# Designing an antibody against L-dopachrome isomerase

The target is L-dopachrome isomerase from Alphaproteobacteria. The site is a largely helical surface with adjoining loops.

Target sequence: MPFLLIKTNIPLDKTMRETVLNQASTVIARTTGKPEKFIMVNVCSGEDLLFGAKSAPAVYMEMKSVGLSQGLVPVLSKALTEMIESRLQVPGNRIYIEFSSVPGHMWGYNGTTF

Starting antibody Fv: VH: EVKLQESGPGLVAPSQSLSITCTVSGFSLTSNSVNWVRQPPGKGLEWLGMIRIYGSAKYNSALKSRLSISKDNSKSQVFLKMNSLQTDDTARYYCARQHFGDRAWIMDYWGQGTSVTVSS VL: DIELTQSPASLAVSLGQRATISCRASKSLLFFGFNDFFWYQQKPGQPPKLLIYLVSNRASGVPDRFWGSGSGTDFTLNIHPVEEEDAATYYCQHTRRSSATFGAGTKLEIK

All structures here are modelled, and every outcome rests on a computed assessment of the interface, not a measured affinity. Binder residues are marked HC (heavy chain) or LC (light chain), and unmarked residues belong to the target. Numbering runs sequentially along each chain. Each mutant is built from and compared with the best design so far, called the reference.

## Mutant 1

Problem: What happens with tryptophan in place of HC Ser56, valine in place of HC Ala104 and glutamate in place of LC Asp36?

Solution: The modelled interface improves, and this becomes the reference. In CDR-H2, tryptophan reaches Pro57 and Pro91, where serine has no steady contact. Valine, like alanine, only grazes Arg87, and glutamate preserves the salt bridge to it. The proline contacts plausibly help, but the mutations are tested together.

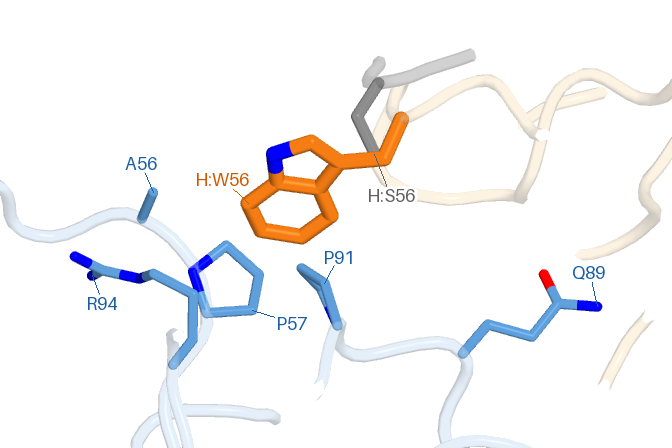
Tryptophan (orange) in place of HC Ser56 (gray), with target Pro57 and Pro91 (blue). Dashes in these pictures mark polar contacts in a single prediction; the text follows the consensus of the predictions, so the two can differ.

## Mutant 2

Problem: How does threonine in place of HC Trp56 fare?

Solution: It underperforms in silico. Threonine loses Pro57 and only brushes Pro91. Aromatic faces stack well against proline rings, and a short side chain probably cannot span this pair.

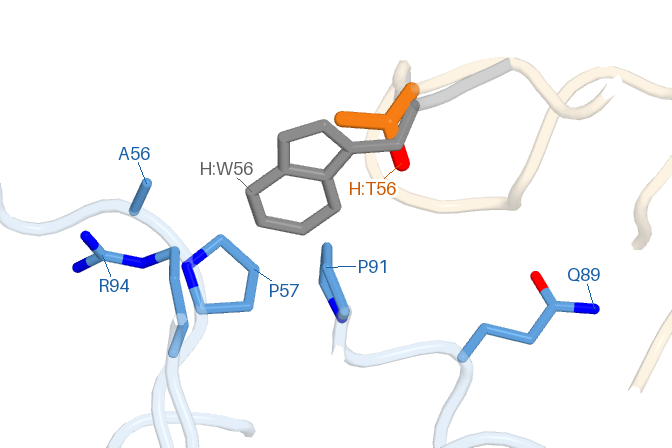
Threonine in place of HC Trp56, with target Pro57 and Pro91.

## Mutant 3

Problem: What follows from leucine in place of HC Arg52 and tyrosine in place of LC Arg96?

Solution: The pair is predicted to stabilize the complex and is kept. Leucine, in CDR-H2, rests against Gln89 as arginine does. In CDR-L3, tyrosine trades a salt bridge with Glu82 for a hydrogen bond and close packing, while LC Arg97 gains contact with Glu82 and a salt bridge to Glu85. Neither mutation can be credited alone.

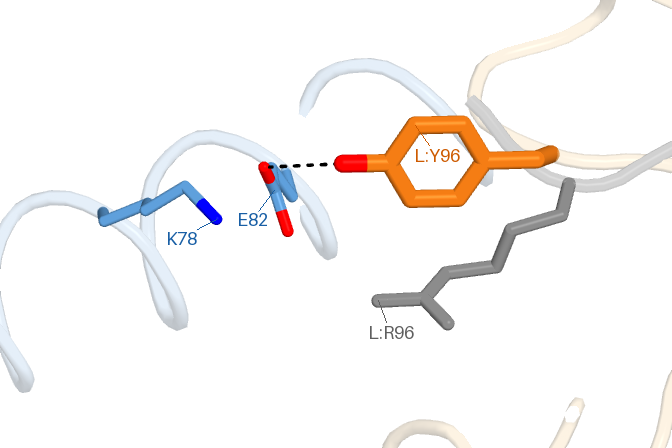
Tyrosine in place of LC Arg96, with target Lys78 and Glu82.

## Mutant 4

Problem: What is the effect of leucine in place of HC Phe100 and proline in place of LC Gly33?

Solution: The mutant comes out behind in the prediction. In CDR-H3, phenylalanine covers Thr15, Met16 and Thr19, whereas leucine reaches only Met16. Proline adds CDR-L1 contacts with Gln23, Thr26, Val27, Arg30 and Met83, but its neighbors lose others. The missing ring or a stiffer loop could be responsible.

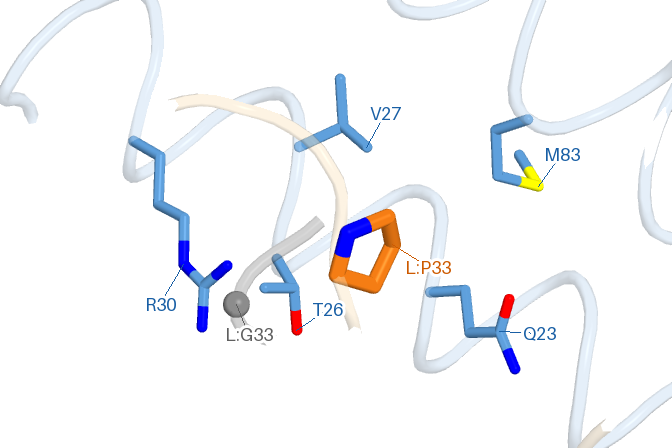
Proline in place of LC Gly33, with target Gln23, Thr26, Val27, Arg30 and Met83.

## Mutant 5

Problem: How do valine in place of LC Glu36 and tryptophan in place of LC Arg97 perform?

Solution: They are computed to be strongly unfavorable. Valine loses the salt bridge to Arg87. Tryptophan hydrogen-bonds to Glu85 and lies against it and Ser86, but lacks arginine's charge. Removing both charge pairs is the likely cost.

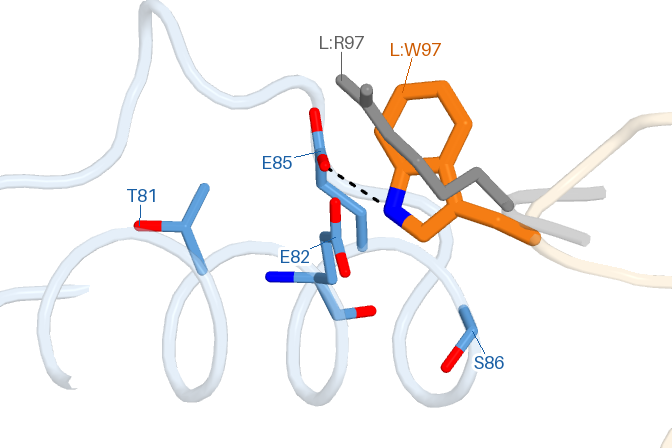
Tryptophan in place of LC Arg97, with target Glu85 and Ser86.

## Mutant 6

Problem: What results from glutamate in place of HC Tyr54, leucine in place of HC Phe100 and alanine in place of HC Val104?

Solution: The modelled interface deteriorates sharply. No reliable binding arrangement emerges, so the new contacts are unknown. Losing both the tyrosine ring against Ile10 and Pro57 and the phenylalanine ring may remove too much nonpolar surface.

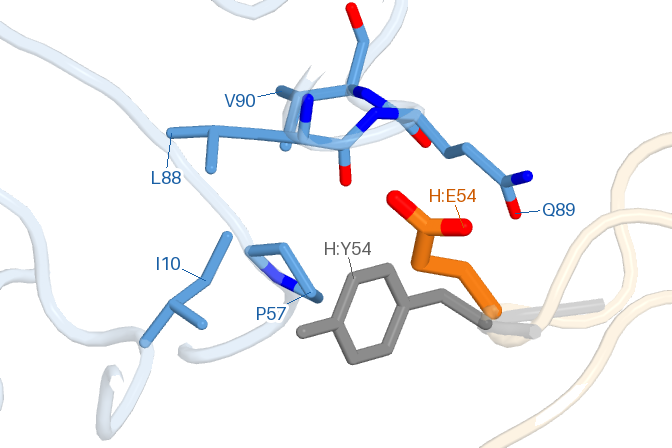
Glutamate in place of HC Tyr54, overlaid on the reference pose, with target Ile10 and Pro57.

## Mutant 7

Problem: What does asparagine in place of LC Ser98 do?

Solution: It outperforms the reference in silico and is carried forward. Serine only skims Glu85, Ser86 and Gln89, while asparagine hydrogen-bonds to the Glu85 backbone, probably because its amide reaches farther. HC Val104 also settles against Arg87.

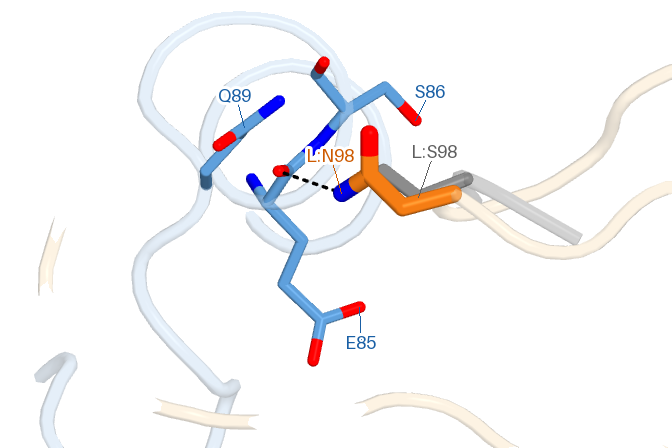
Asparagine in place of LC Ser98, with target Glu85, Ser86 and Gln89.

## Mutant 8

Problem: What happens with serine in place of HC Trp56, threonine in place of LC Phe31 and glutamine in place of LC Asn98?

Solution: The combination is predicted to destabilize the complex. Serine gives up both prolines, and threonine keeps Glu82 but loses Val27 and Met83. Glutamine preserves the bond to the Glu85 backbone, so lost aromatic packing is the likelier cause.

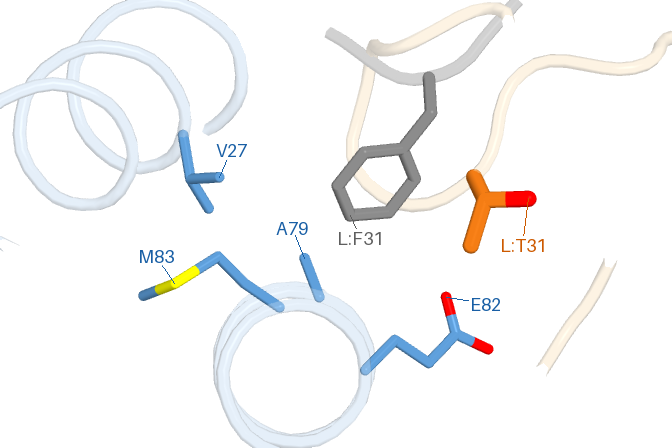
Threonine in place of LC Phe31, with target Val27, Glu82 and Met83.

## Mutant 9

Problem: How do phenylalanine in place of HC Leu52, leucine in place of HC Phe100 and lysine in place of LC Tyr96 fare?

Solution: They come out far behind in the prediction. Phenylalanine still meets Gln89, but neighboring HC Ile53 loses its hold there. Leucine again misses Thr15 and Thr19, and lysine replaces tyrosine's Glu82 contacts with a salt bridge. Any of these could contribute.

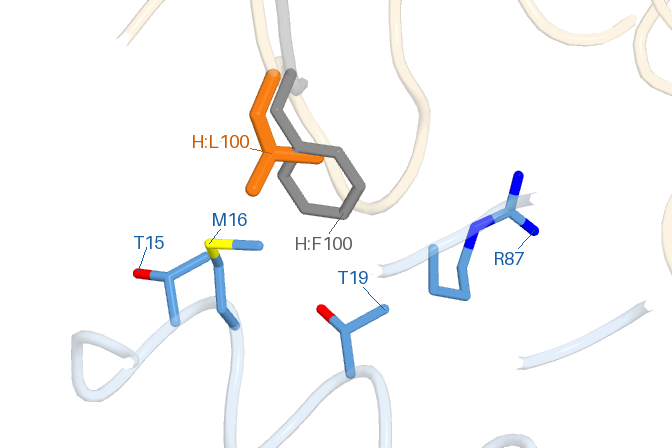
Leucine in place of HC Phe100, with target Thr15, Met16 and Thr19.

## Mutant 10

Problem: What follows from leucine in place of HC Phe100, serine in place of HC Trp105 and tyrosine in place of LC Glu36?

Solution: This mutant underperforms heavily in silico. The binder shifts, and leucine leaves the Met16 patch. Serine loses tryptophan's hydrogen bonds to the Ser86 and Arg87 backbones, and tyrosine forfeits the Arg87 salt bridge. With several anchors gone, no single cause stands out.

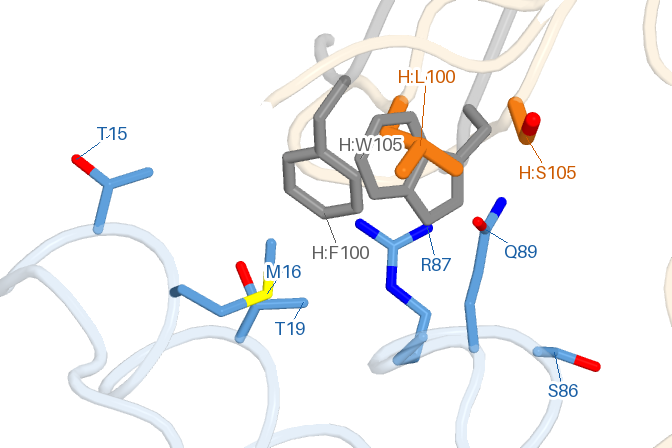
Leucine in place of HC Phe100 and serine in place of HC Trp105, with target Met16, Ser86, Arg87 and Gln89.

## Mutant 11

Problem: What is the effect of asparagine in place of HC Leu52?

Solution: It is computed to be unfavorable. Asparagine keeps contact with Gln89 and adds a hydrogen bond to its backbone, but HC Ile53 loses packing with Gln89, and HC Val104 with Arg87. The new bond may not repay these losses and the cost of stripping water from an amide.

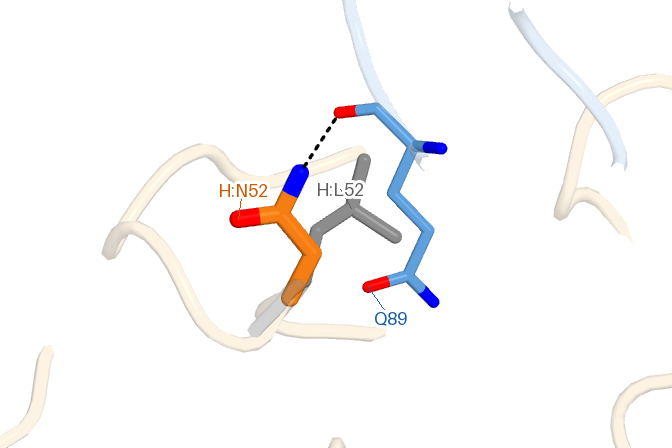
Asparagine in place of HC Leu52, with target Gln89.

## Mutant 12

Problem: How does glutamine in place of HC Trp105 perform?

Solution: It is predicted to destabilize the complex greatly. Glutamine keeps the Ser86 backbone bond but loses the Arg87 bond and the Gln89 contact, while HC Phe100 slips off Thr15 and Thr19. Tryptophan's rigid bulk may brace CDR-H3 as a whole.

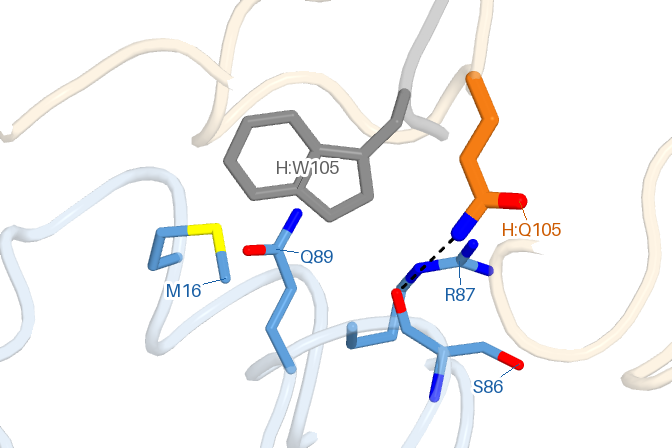
Glutamine in place of HC Trp105, with target Ser86, Arg87 and Gln89.

## Mutant 13

Problem: What results from glutamate in place of HC Arg103, phenylalanine in place of LC Arg97 and glycine in place of LC Asn98?

Solution: The modelled interface deteriorates. Glutamate retains arginine's bonds to Gln23 and Arg87, which use the binder's backbone. Phenylalanine touches Glu82 and Glu85 without a salt bridge, and glycine loses the Glu85 backbone bond. These polar losses probably matter.

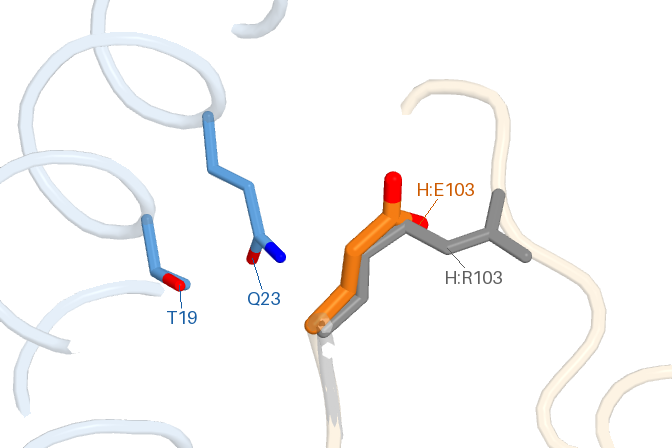
Glutamate in place of HC Arg103, with target Thr19 and Gln23.

## Mutant 14

Problem: What does tryptophan in place of LC Tyr96 do?

Solution: It comes out about level in the prediction, so the reference stays. Tryptophan keeps the Glu82 interactions and adds Met83 and Ser86, but LC Phe31 loses Val27, Glu82 and Met83. Gains and losses appear to cancel.

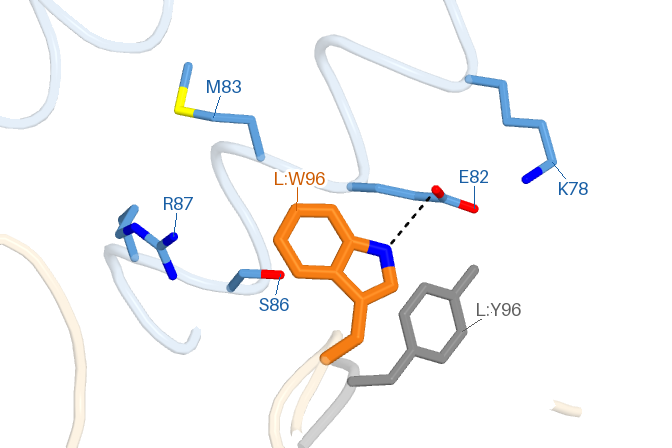
Tryptophan in place of LC Tyr96, with target Glu82, Met83 and Ser86.

## What this target wants

The best design is mutant 7, far ahead of the start in the prediction. It carries the mutations to HC Leu52, HC Trp56, HC Val104, LC Glu36, LC Tyr96 and LC Asn98.

Final sequence: VH: EVKLQESGPGLVAPSQSLSITCTVSGFSLTSNSVNWVRQPPGKGLEWLGMILIYGWAKYNSALKSRLSISKDNSKSQVFLKMNSLQTDDTARYYCARQHFGDRVWIMDYWGQGTSVTVSS VL: DIELTQSPASLAVSLGQRATISCRASKSLLFFGFNEFFWYQQKPGQPPKLLIYLVSNRASGVPDRFWGSGSGTDFTLNIHPVEEEDAATYYCQHTYRNSATFGAGTKLEIK

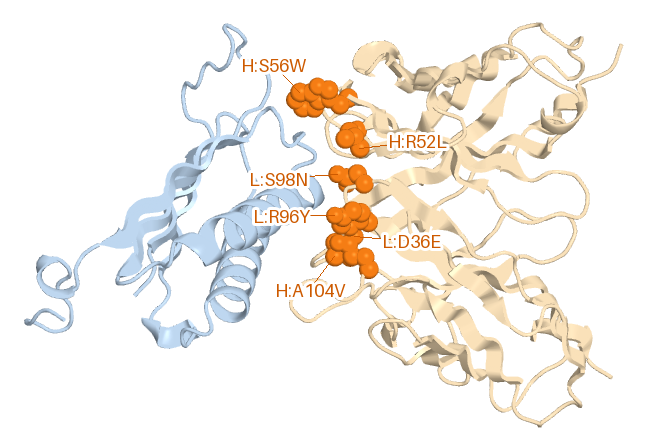
The final complex, with the target pale blue, the binder pale orange and the mutated side chains as orange spheres.

The predictions favor large aromatic anchors. Single mutations support HC Trp56 across Pro57 and Pro91, and HC Trp105 beside Ser86, Arg87 and Gln89. Combined mutations suggest also keeping HC Tyr54 against Ile10, HC Phe100 over Met16 and LC Phe31 against Val27 and Met83.

Along the charged helix, they favor an acid at LC position 36 for Arg87, LC Arg97 for Glu85, a hydrogen-bonding aromatic at LC position 96 for Glu82, and LC Asn98 for the Glu85 backbone. Beside Gln89, HC Leu52 is preferred to asparagine.

They argue against shrinking the aromatic anchors, removing the salt bridges to Arg87 and Glu85, or adding a contact at the expense of neighboring ones.